# Reshaping a nanobody's interface with ribosomal protein L7Ae

The surface that the starting nanobody covered on its target, ribosomal protein L7Ae from Bacillota, spanned a helix, a neighboring strand and a loop. It offered hydrophobic side chains alongside polar and charged ones. All structures and outcomes here were computed, so they are predictions rather than measurements.

Target sequence: MQDRILALLGIAARAGKIVSGGFSAEEAVRSRKARLVIIAKDAKNNTIKKFTDKCSFYKIPVCFYGSKDTLGHAVGREDRACVAVTDRGLAESIERLFEDLGKGGCDGNENQ

Starting binder sequence: EVQLVESGGGLVQAGGSLRLSCVASGIENGLFIAAWYRQPPGNERDWVATIRFDRIKYADSVKGRFTVSRDNAKNTLYLQMNSLEPEDTATYYCWDKIHDIWGQGTLVTVSS

In silico complex, binder last:
């Protein structure tokens, strides 16, 4: 059984629409090229706080999914604590999939 | 593996106070991005408060009466409820956003 969220991340990576690695992902958020950020559930607290604060500031949705190992593998890399999706359409498809699976919404909204 | 367990509910007279606890087990970084919800009898789950590391937000209906805190050493989230009203009667749940897990709930009954 293939993981649908990880599969879409793989498609985005092959299309050149993933930015990963701490510095590159931060730059994508700050420049608003990032349309969605996915953070591994086993990321360190300082990484989680950094990206959730930045994404909240720049109004970029954040979702928690997978592990550093599974996110890295999905995007063709070693361990990745976070990945940024830079394509609006792919980001919207992934967000919709989170909603369909009942995993809560992907947003940086402070009231959740 | 990962569990949230609420406790501290019970029967209390209007104007009284209760402190609820939510203990996270099986994870080291639980309840850093978390929330309290409540479900009044026969109604849907309502948002009560959110904590995001050092930032806390409250629903208008509980502002000034309820206080959220987190004990990092015990991996425990608290909800201090003061000046309780019959309308606060509900099953109270904690939710860990990072891990997308809910506790089983603790019942609070406020009598007139």
């Amino acid at each position: 059984m293939q993981d649908r969220i990880l599969a879409l991340l793989g498609i985005a990576a092959r299309a050149g629409k993933i930015v990963s690695g701490g510095f590159s992902a931060e730059e994508a958020v700050r420049s608003r090229k990032a349309r969605l950020v996915i953070i591994a559930k086993d990321a360190k607290n300082n990484t989680i706080k950094k990206f959730t604060d930045k994404c909240s500031f720049y109004k970029i949705p954040v979702c928690f999914y997978g592990s550093k190992d599974t996110l890295g593998h999905a995007v063709g890399r070693e361990d990745r604590a976070c990945v940024a999706v830079t394509d609006r359409g792919l980001a919207e498809s992934i967000e919709r999939l989170f909603e369909d699976l009942g995993k809560g919404g992907c947003d940086g909204n402070e009231n959740q | 593996e990962v569990q949230l367990v609420e406790s501290g509910g019970g029967l209390v007279q209007a104007g009284g106070s209760l402190r609820l606890s939510c203990v996270a087990s099986g994870i080291e970084n639980g309840l850093f991005i978390a929330a309290w919800y409540r479900q009044p009898p026969g109604n849907e789950r309502d948002w009560v408060a959110t904590i995001r590391f050092d930032r806390i937000k409250y629903a208008d209906s509980v502002k000034g009466r309820f206080t959220v805190s987190r004990d990092n050493a015990k991996n425990t989230l608290y909800l201090q409820m003061n000046s309780l009203e019959p309308e606060d009667t509900a099953t109270y749940y904690c939710w860990d956003k990072i891990h997308d897990i809910w506790g089983q709930g603790t019942l609070v009954t406020v009598s007139s």

Residues are numbered sequentially along each chain, not by an antibody scheme. Each trial modified the running best, initially the starting binder, and only improvements were carried forward.

## The CDR loops against the helix and strand

Trial 1 combined F53M and W95L. The binder's Phe53, in CDR2, lay against Asn45, Ile48 and Lys49 of the target helix, while Trp95 in CDR3 made no lasting target contact. The predicted verdict was that the pair destabilized binding. Met53 rested on the target's Thr52 instead, and CDR1 picked up helix contacts. Losing the ring's broad packing may have outweighed those gains, though W95L could also have contributed.

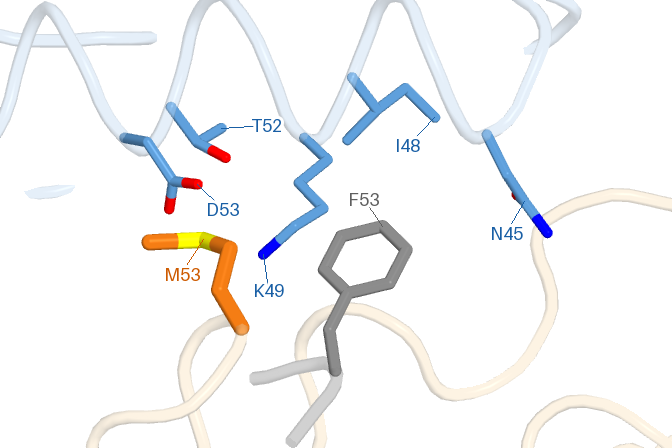
F53M near target Asn45, Ile48, Lys49 and Thr52, with the old side chain gray, the new one orange and target residues blue. Only one of the repeated predictions is pictured each time, with dashes for its possible hydrogen bonds; the text follows the consensus of the predictions, so the two can differ.

Trial 2 made I98P in CDR3, where Ile98 nestled against the target's Lys41, Ile48 and Phe64. By the prediction, this variant probably bound less strongly. Pro98 kept only Phe64, although the binder's Lys97 now met target Gly105. Proline's compact ring likely could not span the same patch.

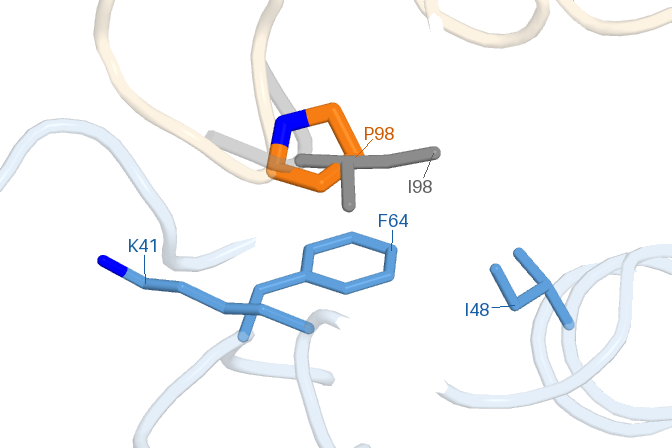
I98P beside target Lys41, Ile48 and Phe64.

Trial 3 paired K97N with I98W, replacing that isoleucine and a lysine that grazed the target's Phe64, Asp107 and Gln112. The variant's predicted grip was far looser than before. It could not be placed reliably on the target. Tryptophan may have been too bulky, but its effect was not isolated.

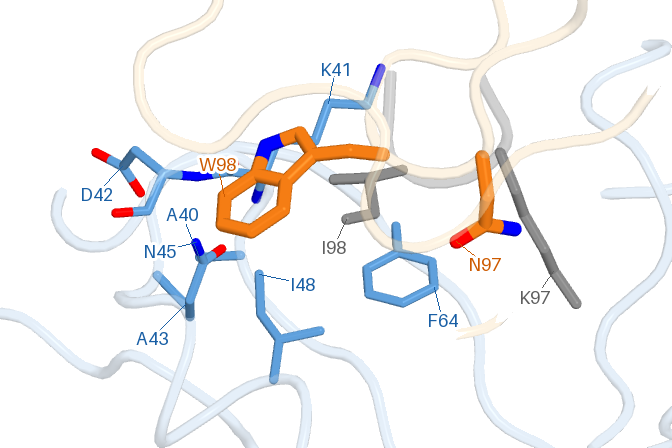
K97N and I98W laid onto the earlier design's pose, near target Lys41, Ile48 and Phe64.

Trial 4 made F32A and I33L in CDR1, where Phe32 touched target Asn45 and Ile33 touched target Phe64. The modeled complex suggested little change in binding, and the pair was not kept. Leu33 still reached Phe64, Ala32 only brushed Asn45, and the binder's Asn29 settled against target Ile48. Leucine seemed an adequate substitute, and the added contact may have offset the lost ring.

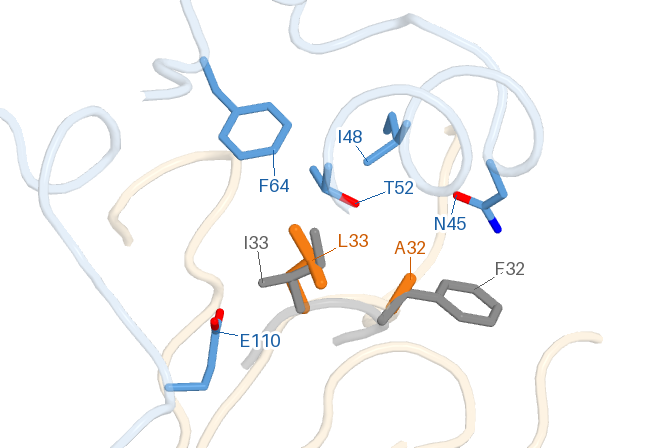
F32A and I33L with target Asn45, Ile48, Thr52 and Phe64.

Trial 5 combined R52A and F53L in CDR2. Arg52 formed a salt bridge with the target's Asp53, beside the stretch of helix covered by the binder's Phe53. The variant was computed to engage the target far less strongly than the running best. No dependable binding arrangement emerged, plausibly because a charge pair and an aromatic surface were removed together.

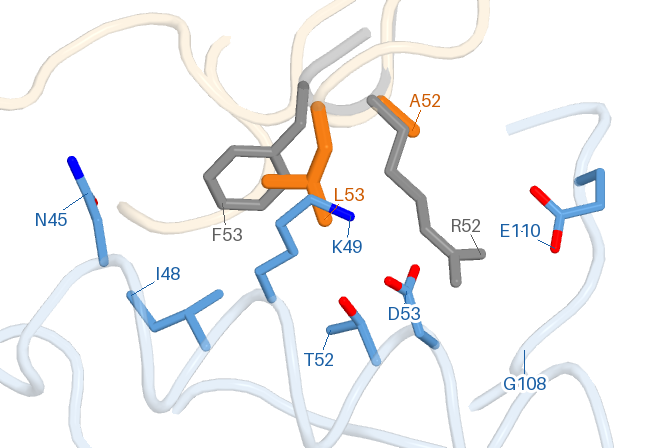
R52A and F53L laid onto the earlier design's pose, near target Ile48, Lys49 and Asp53.

Trial 6 made R52G and D54S, replacing the same arginine and a CDR2 aspartate that skimmed target Lys49. Predicted binding went down. The binder shifted, leaving Gly52 faintly touching target Asp107 and Ser54 without a partner. Its Phe53 slid from its usual contacts onto target Thr52, while its Asn29 and Phe32 met target Ile48. The salt bridge may have helped hold CDR2 in register.

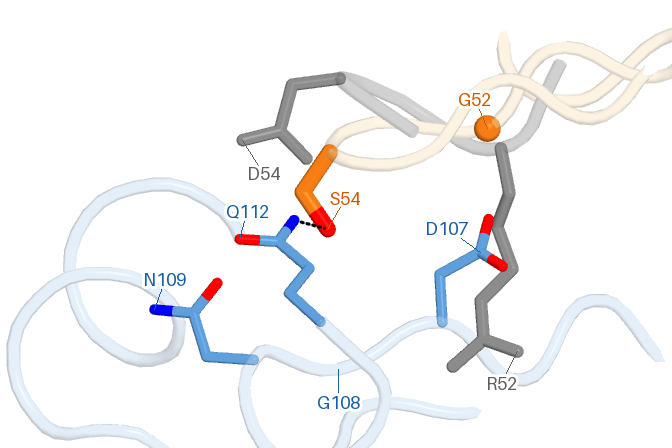
R52G and D54S, with the old binder laid onto the new pose, near target Asp107, Gly108, Asn109 and Gln112.

## CDR1 where the target's loop meets the helix

Trial 7 made N29L at a binder asparagine in light contact with the target's Lys41, Ala43, Asn45 and Ile48. The computed verdict was strongly destabilizing for binding. The model found no trustworthy placement. Such faint contacts did not explain so large a loss, though asparagine's small polar amide may have supported the loop's shape or fit.

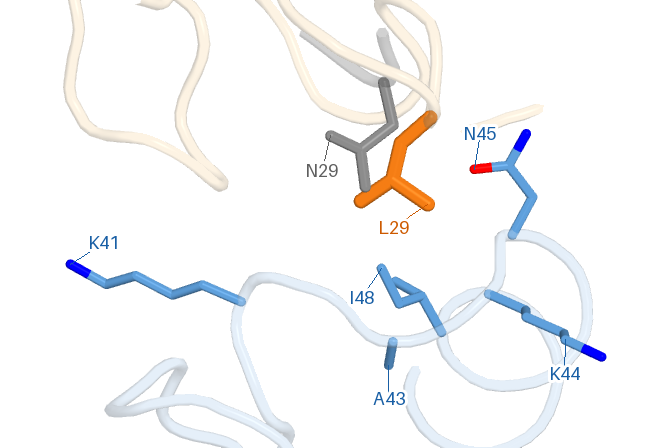
N29L among target Lys41, Ala43, Asn45 and Ile48.

Trial 8 joined N29Y, at that same lightly touching position, with F53D, at the binder's ring on the helix. The variant was expected to bind far less strongly. Its position on the target was uncertain. Tyrosine may have crowded CDR1, and aspartate would poorly cover the target's hydrophobic Ile48, but their effects could not be separated.

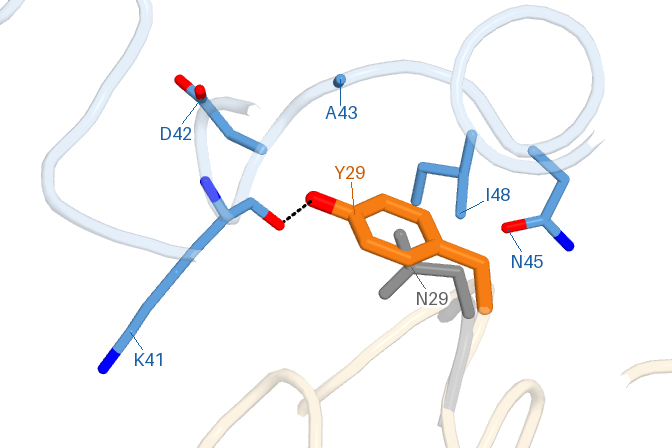
N29Y near target Lys41, Asp42, Ala43, Asn45 and Ile48.

## Charged residues around the rim

Trial 9 combined R55K in CDR2 with D100N in CDR3. Arg55 paired with the target's Asp53 but sat near its like-charged Lys49, while Asp100 hardly reached target Gly102 and Lys103. The predicted grip was tighter than before, and this variant became the running best. Lys55 kept the salt bridge without the close approach to Lys49. Asn100 hydrogen-bonded to the Gly102 backbone and leaned on Lys103, and the binder's Lys97 gained a hydrogen bond to the backbone of target Asp107. Reduced repulsion, new hydrogen bonds or both could account for the gain.

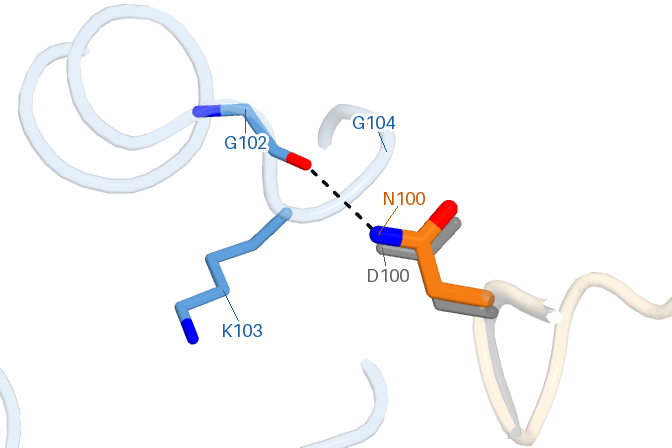
D100N beside target Gly102, Lys103 and Gly104.

Trial 10 made E28Q at a CDR1 glutamate with no persistent target contact. The modeled complex suggested about the same binding, so Glu28 stayed. Gln28 also found no partner, implying that this charge mattered little.

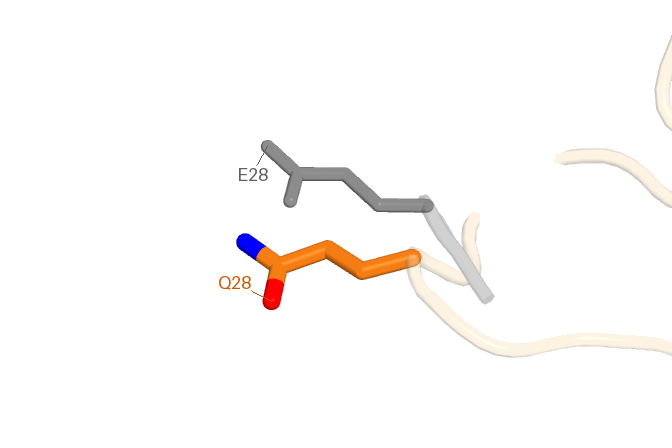
E28Q, with no target residue close enough to draw.

Trial 11 made D54N, where the binder's Asp54 only grazed target Lys49. In the model, the variant engaged the target about as strongly as the running best, and it was not adopted. Asn54 still grazed Lys49, but the binder's Lys55 lost its salt bridge to target Asp53, hinting that this particular bridge was dispensable.

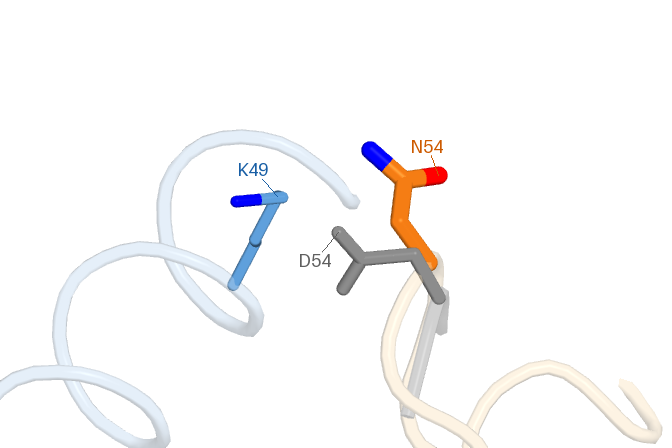
D54N next to target Lys49.

## CDR1 and CDR2 along the helix

Trial 12 combined F32K and R52M. The binder's Phe32 rested on target Asn45, and its Arg52 by now formed salt bridges with target Asp53 and Glu110. Computed binding fell steeply. Lys32 merely brushed Asn45, and Met52 scarcely reached target Thr52. The binder's Phe53 also lost Asn45, and its Lys97 lost the bond to target Asp107. Uncharged methionine could not replace the salt bridges, a likely cost, although F32K may have added to it.

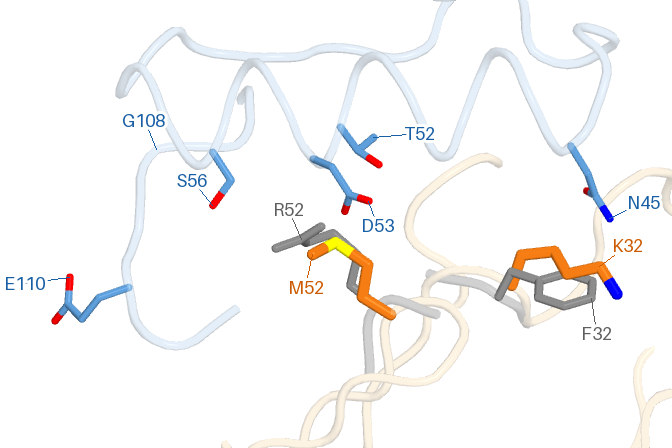
F32K and R52M with target Asn45, Thr52, Asp53 and Glu110.

Trial 13 made I56T at a CDR2 isoleucine that had no regular partner on the target. The predicted verdict was roughly neutral, and Ile56 remained. Thr56 made no lasting contact either. The binder's Arg52 lost its bridge to target Glu110, which suggested that this pairing was not essential.

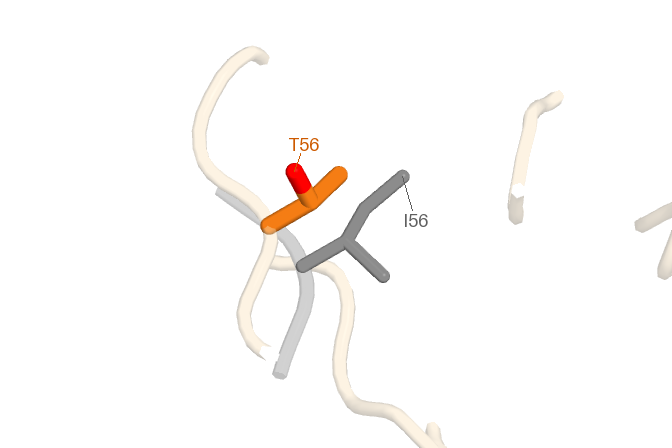
I56T, with no target residue near enough to show.

Trial 14 made F53R, replacing the binder's ring against target Asn45, Ile48 and Lys49. The prediction was that this variant bound far less strongly. No convincing complex formed. Arginine probably sacrificed hydrophobic packing while bringing positive charge toward Lys49.

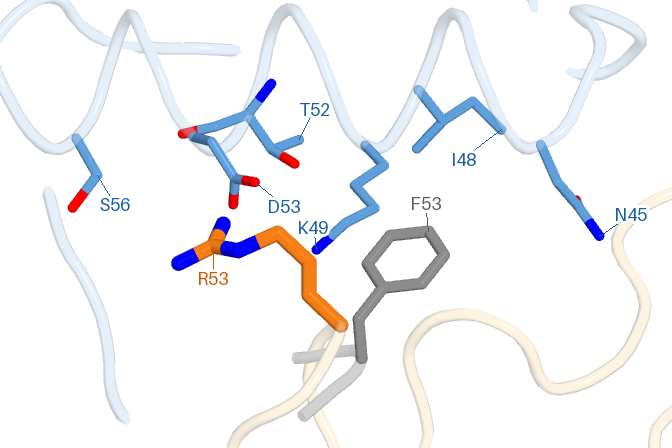
F53R near target Asn45, Ile48, Lys49 and Asp53.

Trial 15 made F32Y, adding a hydroxyl to the CDR1 ring that lay on target Asn45. Its modeled grip was tighter than before, making it the new running best. Tyr32 kept the Asn45 contact, and the binder's framework residue Trp47 now met target Asn111. A more polar ring may have suited the neighboring amide, but the local contacts did not explain the gain.

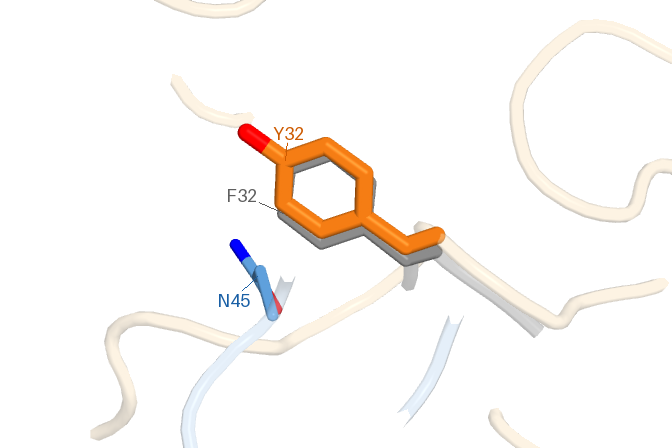
F32Y beside target Asn45.

Trial 16 combined I33T and R52M. The binder's Ile33 now lay against target Thr52 and Phe64, while its Arg52 touched Thr52, bridged to target Asp53 and Glu110, and hydrogen-bonded to target Ser56. The modeled complex suggested much looser binding. Thr33 held no stable contact, and Met52 only skimmed Ser56 and Glu110. Losing hydrophobic packing together with a polar network was the likely cause.

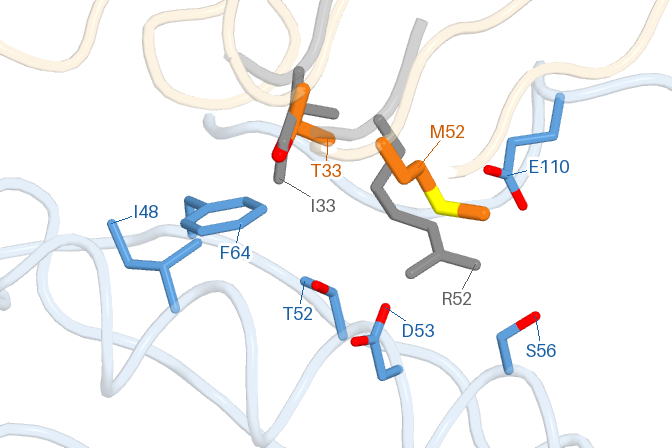
I33T and R52M among target Thr52, Asp53, Ser56, Phe64 and Glu110.

## CDR3 between the helix and strand

Trial 17 paired I98Y with H99S. The binder's Ile98 still sat against target Lys41, Ile48 and Phe64, and its His99 just reached Lys41. The variant was predicted to engage the target far less strongly than the running best. Its placement was unreliable. Tyrosine may have overfilled the site, though H99S could have shared responsibility.

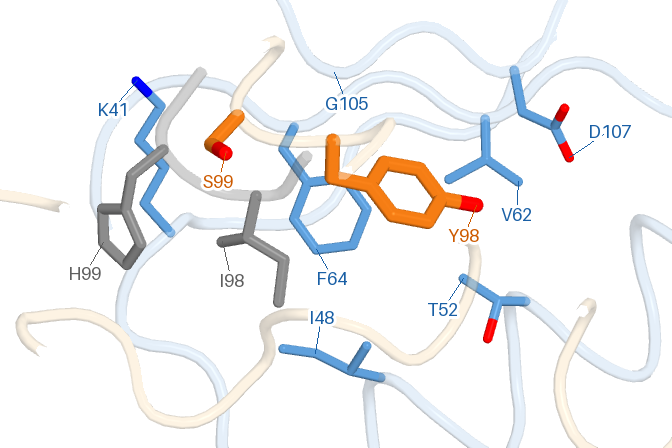
I98Y and H99S near target Lys41, Ile48, Val62 and Phe64.

Trial 18 made I98F alone, against the same target patch. Predicted binding dropped sharply. The model could not settle on a bound arrangement. Since phenylalanine is also hydrophobic, the site appeared to depend on isoleucine's size and branched shape, consistent with the proline, tryptophan and tyrosine variants.

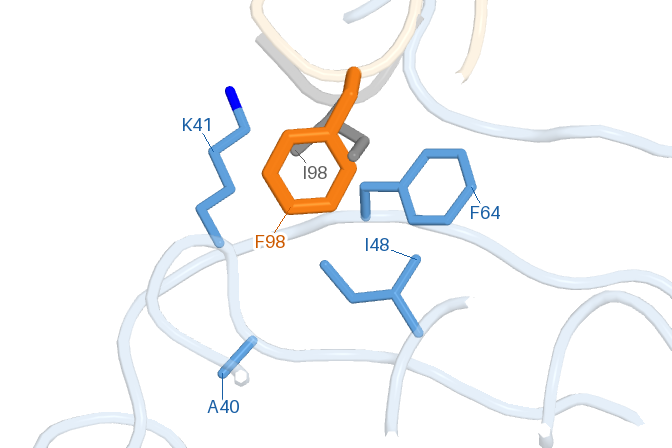
I98F with target Ala40, Lys41, Ile48 and Phe64.

## The interface as a whole

The overall best design came from trial 15 and carried F32Y, R55K and D100N. It was predicted to bind far better than the start, with moderate confidence in its modeled interface.

Final binder sequence: EVQLVESGGGLVQAGGSLRLSCVASGIENGLYIAAWYRQPPGNERDWVATIRFDKIKYADSVKGRFTVSRDNAKNTLYLQMNSLEPEDTATYYCWDKIHNIWGQGTLVTVSS

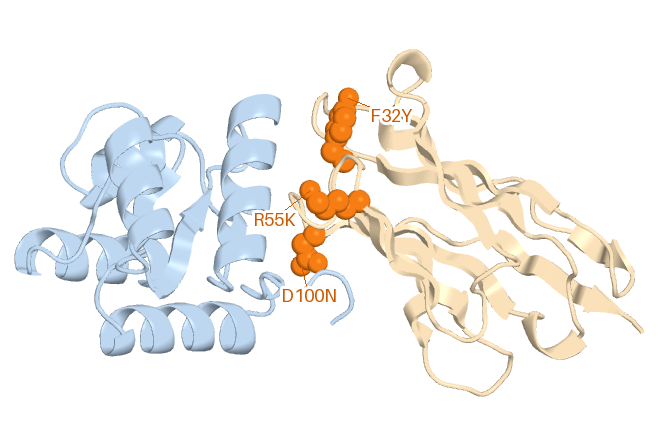
The final complex, with the target pale blue, the binder pale orange and side chains that differ from the start as orange spheres.

The predictions favored a binder with a branched aliphatic residue at 98 against the target's Ile48 and Phe64, an aliphatic residue at 33 beside Phe64, and phenylalanine at 53 on the helix. They also favored the binder's Asn29, which in the final complex hydrogen-bonded to the backbone of target Lys41, and its Arg52 facing target Asp53, although that arginine was never changed alone.

Around this core, the favored binder changes were conservative: tyrosine at 32, and lysine at 55 together with asparagine at 100. Positions 28, 54 and 56 tolerated the single changes tried. The predictions argued against aromatic rings or proline at 98, larger hydrophobic residues at 29, charge at 53, and removing the positive charge at 52.